How does a binder get a grip on a surface that is mostly polar? This site on the archaeal large ribosomal subunit protein eL20 runs across β-strands into a loop and a helix, and is dotted with acids, bases and hydroxyl groups. Any partner must compete with water for them. Ours is a nanobody, and every structure and verdict on binding here comes from calculation, with nothing measured at the bench.

The target: MKAYRVNGSFEMGINRHQSFSKEFISQDMNHAKEKILCLLGSKHGVARRQVTVDEVLELKPDEITDPVVKHKIIDLHM

The starting nanobody: QVQLAESGGGLVQPGGSLRLSCSASGGTSNIVTMGWYRQAPGKQRELVASIFMGYGGATNYADSVKGRFTISRDNVEKRVYLEMNNLKPEDTAVYYCNAKRNGVSYWGQGTQVTVSS

Predicted complex (target, then binder):
Amino acid sequence: MKAYRVNGSFEMGINRHQSFSKEFISQDMNHAKEKILCLLGSKHGVARRQVTVDEVLELKPDEITDPVVKHKIIDLHM
Amino acid sequence: QVQLAESGGGLVQPGGSLRLSCSASGGTSNIVTMGWYRQAPGKQRELVASIFMGYGGATNYADSVKGRFTISRDNVEKRVYLEMNNLKPEDTAVYYCNAKRNGVSYWGQGTQVTVSS
């Protein structure tokens, strides 16, 4: 399990786009991408086709900004 | 259509410093990330540093430059900077500015950085 940052954007309506940068703990990059699609669908009601993922980055502990993700990564390494 | 203009490359001695600058123009709305990549002869282009252009400004760095390089942004003018300190001969490469928008990467022409005695 590793920390990943997913950067991209999603459509909110005609000519409306919202950028995002979200961090997840996941097994690999594909699962991190799946997590962002699930989050955006649940939170904003957007379909997968409305989402563009521009990059998925594996994070080192000092790059993690989400306190929940950072805490979980520290716990995994004890 | 995003156009990127780089500046700040050059020749510097080991241990020296350089500051790269990149400005974006054209269709700059909805740029998601900007950053710097580098390519040495015979090697693949690699990420050096990137910064999220939205809220929070999250950054990422290659292992080889962490603690020595700092990426920063001016989101109003759509500019990014790379402060390169404690330069080593291994940092010698062409440095390319990158912007990502709607799944598409846009690239600058590259600026040469040479670290040599």

Residues are numbered sequentially along each chain, rather than by an antibody scheme. Edits are always to the binder, and each mutant is built on and compared with the current lead, initially the starting nanobody.

## Position 100

If the current lead acquires Lys100 to Arg, which way does predicted binding move? Downward. In CDR3, Lys100 lies against the target's Asp54 and forms a salt bridge with its Glu55. Arginine stays against Asp54 and hydrogen-bonds to its backbone, but loses the bridge, probably a poor trade. Keeping a charge does not guarantee keeping its partner, and we keep lysine.

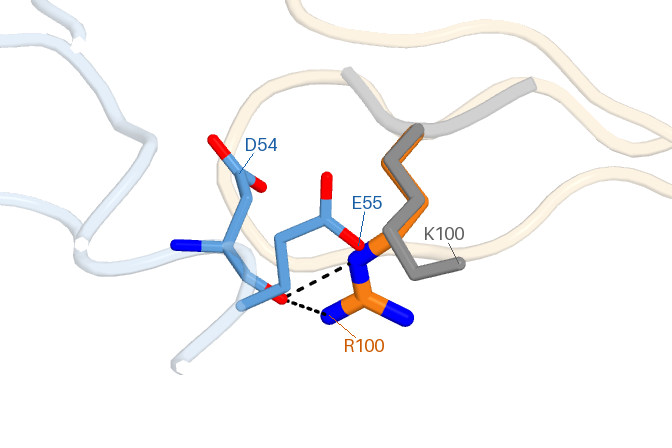
Lys100 to Arg beside target Asp54 and Glu55, with the old side chain gray, the new one orange and target residues blue. In every panel, a dashed line is a polar contact in that particular model; the description keeps to bonds found in a majority of the models.

## Positions 32, 50 and 59

What do Val32 to Thr, Ser50 to Leu and Thr59 to Val do to affinity? It is predicted to increase. In CDR1, Thr32 keeps valine's contact with target Asn7 and Gly8, and swaps packing against Asp54 for a hydrogen bond. In CDR2, Leu50 rests on target Glu55, which serine only grazed, while Val59 preserves a backbone hydrogen bond to target Arg5. The gain comes despite binder Lys66 nearing the like-charged target Lys60. We cannot yet assign credit, and all three edits enter the current lead.

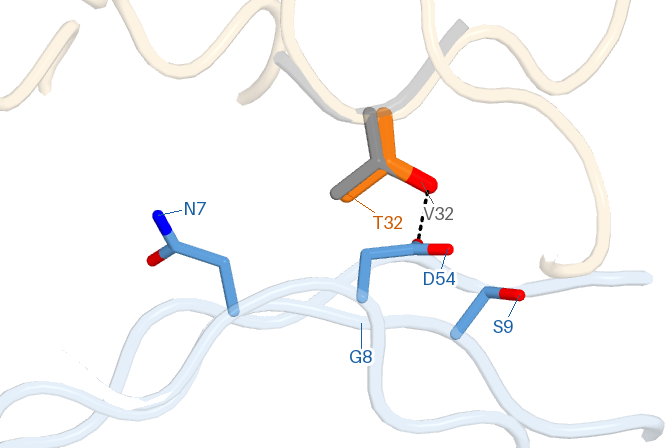
Val32 to Thr beside target Asn7, Gly8, Ser9 and Asp54.

## Position 30

With Asn30 to Lys, does the binder hold on as well as before? Yes, about as well in the model. Both side chains lie against target His17 from CDR1, and the added charge finds no salt bridge. Asn30 stays.

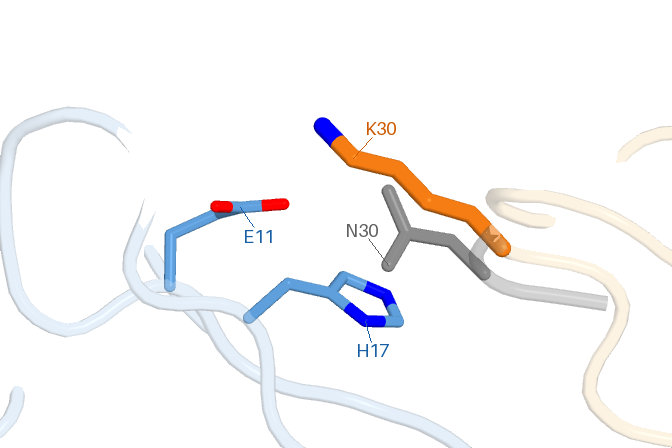
Asn30 to Lys near target Glu11 and His17.

## Position 52

So if we introduce Phe52 to Ser, does predicted binding go down? Yes, steeply. This CDR2 ring spreads across target Ser19, Phe20 and Ser21, and with serine the binder has no reliable placement. A small polar group presumably cannot replace so broad a contact.

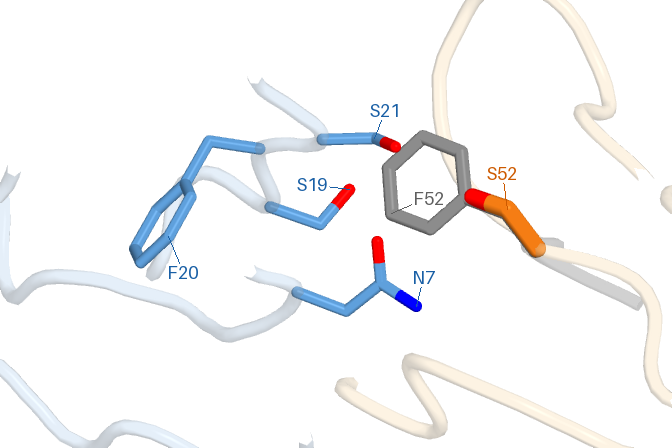
Phe52 to Ser near target Asn7, Ser19, Phe20 and Ser21.

## Positions 33, 52 and 103

Would Thr33 to Ser, Phe52 to Pro and Gly103 to Arg strengthen the grip? No, the computed grip is far weaker, and the pose is uncertain. In the current lead, CDR1's Thr33 sits against target Asn7 and Glu55 and hydrogen-bonds to the latter, while the backbone of CDR3's Gly103 bonds to target Asp54. Losing the ring at 52 could be enough, so we learn little about the other edits.

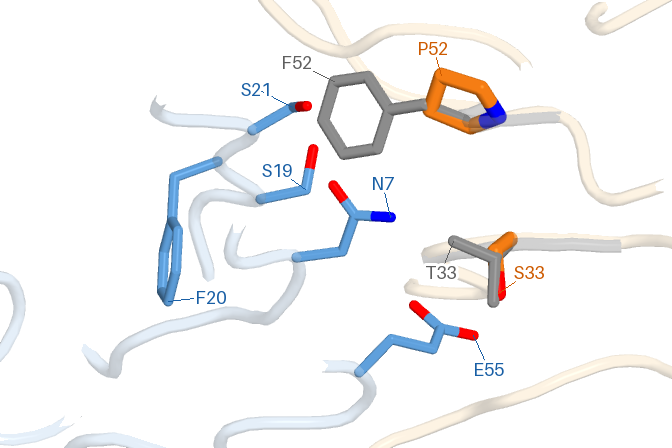
Phe52 to Pro and Thr33 to Ser, overlaid on the earlier pose, with target Asn7, Ser19, Phe20, Ser21 and Glu55.

## Positions 50, 52 and 59

Where do Leu50 to Tyr, Phe52 to Ile and Val59 to Asp take predicted binding? Far downward, with no trustworthy pose. These CDR2 edits add bulk by target Glu55, remove the ring covering target Phe20, and put an acid near target Arg5. Whatever attraction that acid offers, it does not rescue the combination.

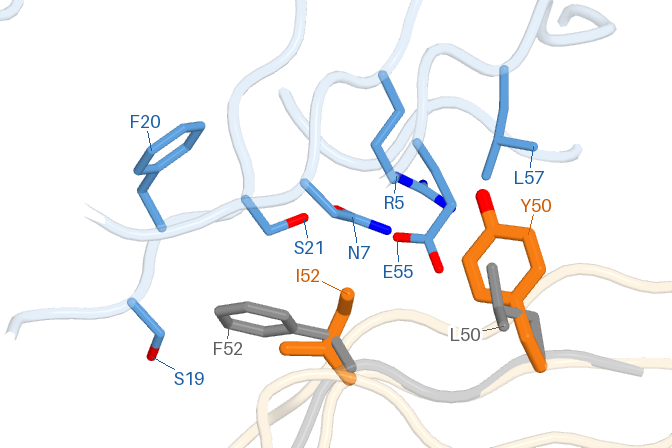
Phe52 to Ile and Leu50 to Tyr, overlaid on the earlier pose, with target Arg5, Ser19, Phe20, Ser21 and Glu55.

## Position 32

How does Thr32 to Val affect affinity? The predicted affinity increases. Valine gives up the hydrogen bond to target Asp54 and packs against it instead, still touching target Asn7 and Gly8. The two side chains are similar in shape, so perhaps the hydroxyl's bond never repaid the cost of shedding water. Val32 returns to the current lead, and the earlier gain now points to Leu50, Val59 or both.

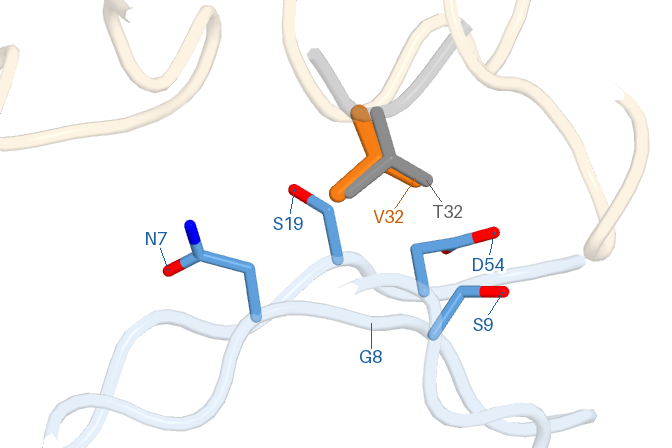
Thr32 to Val among target Asn7, Gly8, Ser9, Ser19 and Asp54.

## Positions 59, 102 and 103

Does a mutant with Val59 to Glu, Asn102 to His and Gly103 to Tyr hold on as well? No, far less well by prediction, and its placement is unresolved. CDR3's Asn102 only brushes the target in the current lead, but Val59 and Gly103 bond through their backbones to target Arg5 and Asp54. Larger side chains may disturb such close approaches, though no single edit can be blamed.

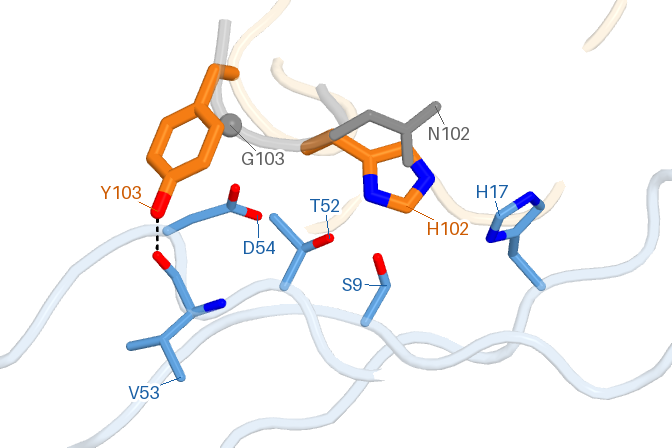
Asn102 to His and Gly103 to Tyr near target Ser9, His17, Thr52 and Asp54.

## Positions 32, 52 and 100

If we introduce Val32 to Leu, Phe52 to Tyr and Lys100 to Arg, does binding drop? Yes, sharply in the calculation, which finds no dependable pose. Each edit looks conservative, yet each enlarges a side chain already touching the target, respectively at Gly8, Phe20 and Glu55. Crowding is plausible, but arginine was already unfavorable alone, so tyrosine itself remains unjudged.

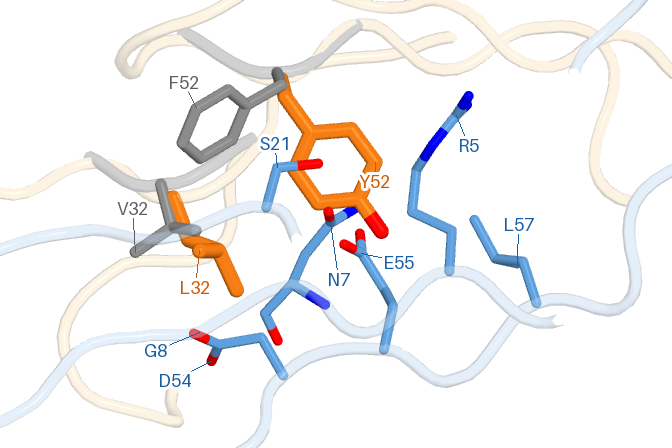
Phe52 to Tyr and Val32 to Leu, overlaid on the earlier pose, with target Asn7, Gly8, Ser21 and Asp54.

## Positions 54, 100 and 103

Would Gly54 to Ser, Lys100 to Gly and Gly103 to Arg tighten the hold? No, the modelled hold is much looser, with no settled pose. CDR2's Gly54 hardly reaches target Ser19. The likelier trouble is in CDR3, where glycine cannot supply Lys100's salt bridge to target Glu55, and a positive charge at 103 is apparently no substitute.

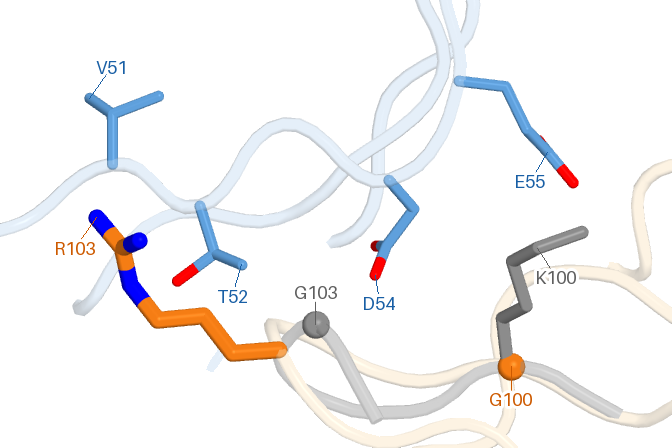
Gly103 to Arg and Lys100 to Gly, overlaid on the earlier pose, with target Thr52, Asp54 and Glu55.

## Position 52 again

Suppose the current lead acquires only Phe52 to Leu: which way does binding move? Far downward, the model says. Leucine keeps target Ser21 but lets go of Ser19 and Phe20. Binder Val32 slips from target Asn7 and Gly8 toward Ser19, and binder Thr33 stops packing on target Glu55. New contacts from binder Tyr55 to target Ser19 and Phe20 do not compensate. Being hydrophobic is seemingly not enough, as the broad, flat ring appears to hold its neighbors in register.

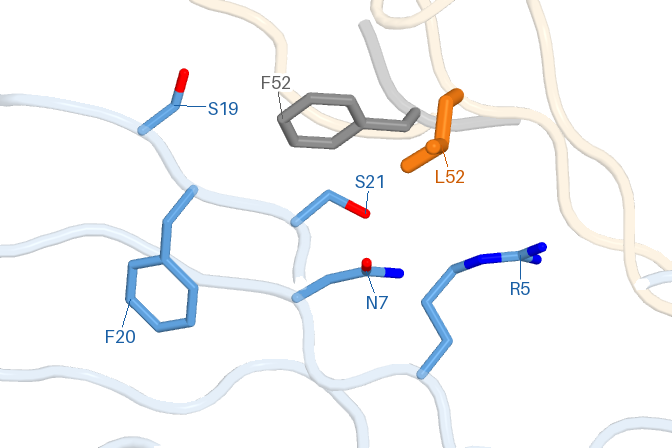
Phe52 to Leu near target Asn7, Ser19, Phe20 and Ser21.

## Positions 52, 100 and 102

What is the effect of Phe52 to Leu, Lys100 to Arg and Asn102 to Arg? Computed affinity decreases greatly. Arg100 does bridge to target Glu55 this time, and Arg102 reaches target His17. But Leu52, touching target Asn7 and Ser21, again leaves Ser19 and Phe20. Binder Thr33, Leu50 and Ala58 lose their packing on target Asn7, Glu55 and Arg5 respectively. Fresh contacts elsewhere apparently cannot make up for the missing ring.

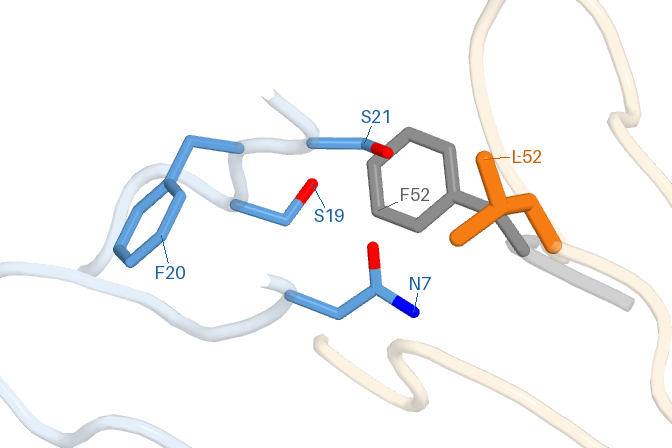
Phe52 to Leu beside target Asn7, Ser19, Phe20 and Ser21.

## Position 101

With Arg101 to Lys, does the binder hold on as well? Yes, predicted binding is essentially unchanged. Either CDR3 side chain only skims target Asp54, so there is little to gain or lose. Compare position 100, where exchanging these same residues alters a salt bridge. Arg101 stays.

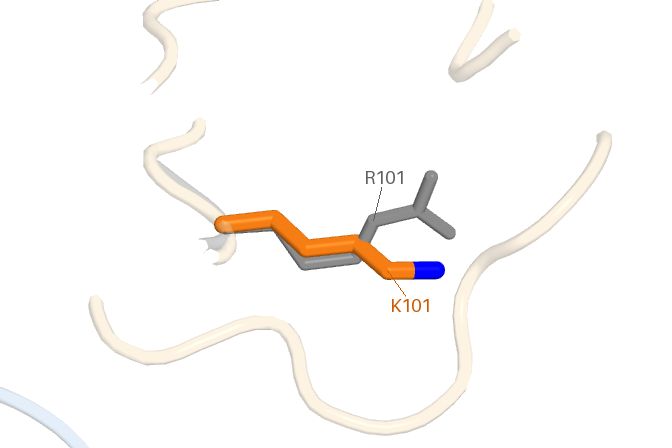
Arg101 to Lys, with no target residue close enough to draw.

## Position 33

If we make Thr33 to Asn, does modelled binding fall? Yes, a long way, and no convincing pose remains. Asparagine can hydrogen-bond too, but it is longer and lacks threonine's branch next to the backbone. That compact shape is probably what lets Thr33 nestle against target Asn7 while bonding to target Glu55.

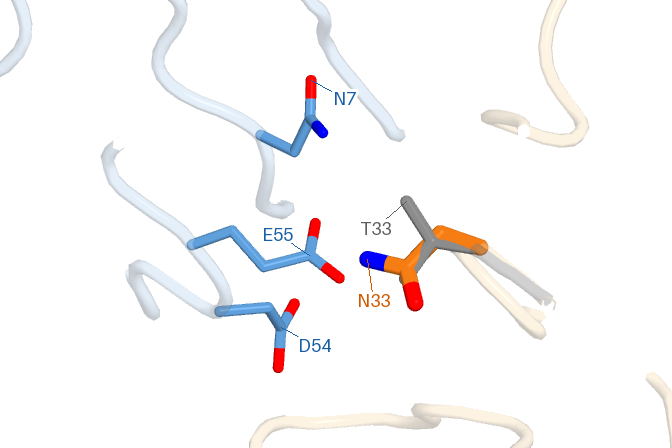
Thr33 to Asn, overlaid on the earlier pose, with target Asn7, Asp54 and Glu55.

## Positions 33, 59 and 103

Would Thr33 to His, Val59 to Pro and Gly103 to Arg strengthen the grip? No, we predict a much weaker one, and the binder cannot be placed with confidence. Histidine puts a ring where threonine fitted against target Asn7 and Glu55. Proline, lacking a backbone NH, may upset the bond to target Arg5, and arginine may crowd the approach to target Asp54.

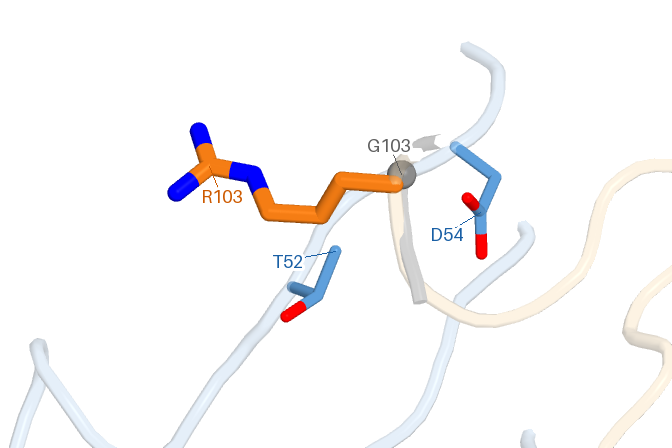
Gly103 to Arg, overlaid on the earlier pose, with target Thr52 and Asp54.

## Positions 33, 52 and 103 again

Which way do Thr33 to Ile, Phe52 to Leu and Gly103 to Leu move predicted binding? Steeply down, leaving the pose in doubt. Isoleucine keeps threonine's branching but has no hydroxyl for target Glu55, and Leu103 adds bulk by target Asp54. Since Leu52 is very costly alone, we cannot weigh those two edits.

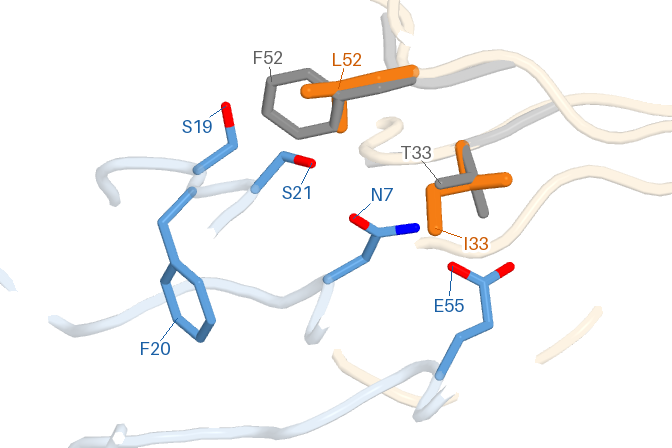
Phe52 to Leu and Thr33 to Ile, overlaid on the earlier pose, with target Asn7, Ser19, Phe20, Ser21 and Glu55.

## Positions 33, 50 and 59

What do Thr33 to Arg, Leu50 to Arg and Val59 to Tyr do to affinity? It falls heavily in the model, with no credible pose. Thr33 and Leu50 both touch target Glu55, so arginines might seem a natural match. However, long charged side chains may not fit where these smaller ones sit, and the new ring near target Arg5 could also contribute.

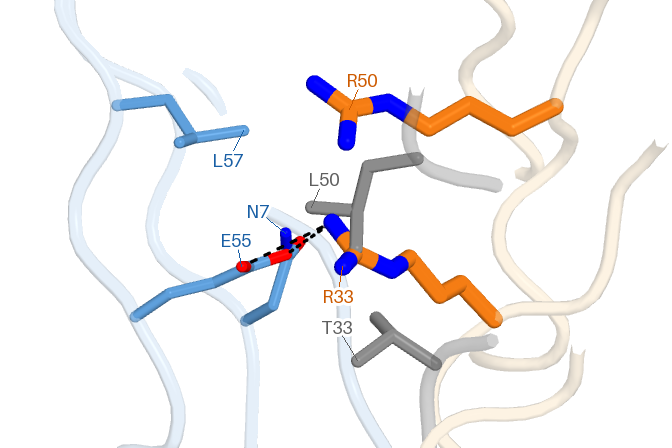
Thr33 to Arg and Leu50 to Arg near target Asn7, Glu55 and Leu57.

## Positions 33, 100 and 102

With Thr33 to Ala, Lys100 to His and Asn102 to Lys, is the hold as good? No, it is predicted to be far poorer, and the arrangement is unclear. Alanine cannot make threonine's hydrogen bond, and histidine is shorter than lysine and mostly uncharged. Target Glu55 thus probably loses its polar partners, which a lysine at the peripheral position 102 does not offset.

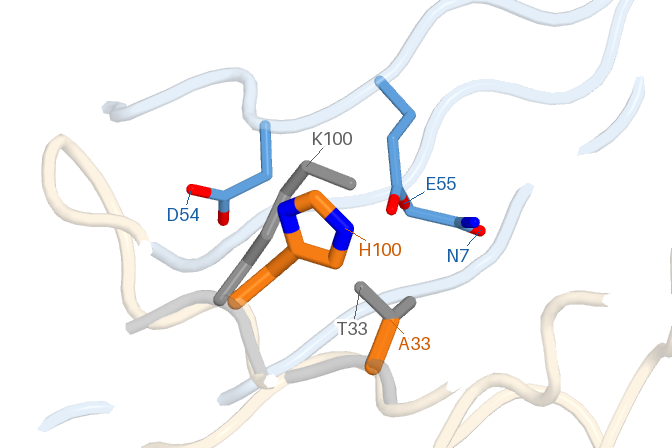
Lys100 to His and Thr33 to Ala, overlaid on the earlier pose, with target Asn7, Asp54 and Glu55.

## Positions 52, 58 and 103

If we introduce Phe52 to Ile, Ala58 to Pro and Gly103 to Pro, does computed binding go down? Yes, drastically, and no firm pose emerges. The ring over target Phe20 is gone. Prolines also constrain the backbone where CDR2's Ala58 meets target Arg5 and where Gly103 bonds to target Asp54, so any of these edits could be responsible.

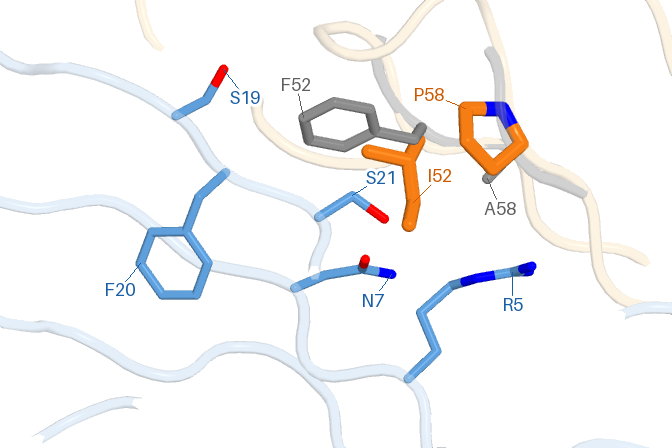
Phe52 to Ile and Ala58 to Pro, overlaid on the earlier pose, with target Arg5, Ser19, Phe20 and Ser21.

## What the target wants

The best design overall differs from the start only by Ser50 to Leu and Thr59 to Val. It is predicted to bind far better, though its modelled interface is only moderately certain.

Its sequence: QVQLAESGGGLVQPGGSLRLSCSASGGTSNIVTMGWYRQAPGKQRELVALIFMGYGGAVNYADSVKGRFTISRDNVEKRVYLEMNNLKPEDTAVYYCNAKRNGVSYWGQGTQVTVSS

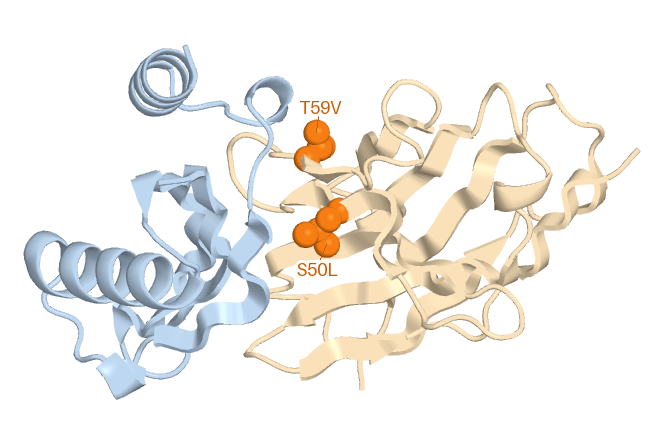
The final complex, with the target pale blue, the binder pale orange and the side chains that differ from the start as orange spheres.

The predictions favor a binder with phenylalanine at 52, covering target Ser19, Phe20 and Ser21, and valine rather than threonine at 32, against target Asn7, Gly8 and Asp54. Around target Glu55 they favor a compact threonine at 33 for hydrogen bonding, lysine at 100 for a salt bridge, and leucine at 50 for packing. Leu50's benefit is never separated from that of Val59, whose backbone bonds to target Arg5.

Glycine is the cautious choice at 103, since every mutant replacing it fares badly, though always with other edits present. The framework contributes too, untested by edits: binder Asn60 hydrogen-bonds to target Arg5, and binder Asp63 and Lys66 pair with target Lys60 and Asp62 respectively. Positions 30 and 101 each tolerate lysine.

The predictions argue against giving up the ring at 52, replacing Thr33, or adding bulk and charge merely because an opposite charge lies nearby. Even on this polar surface, they appear to reward close fit more than extra polar groups.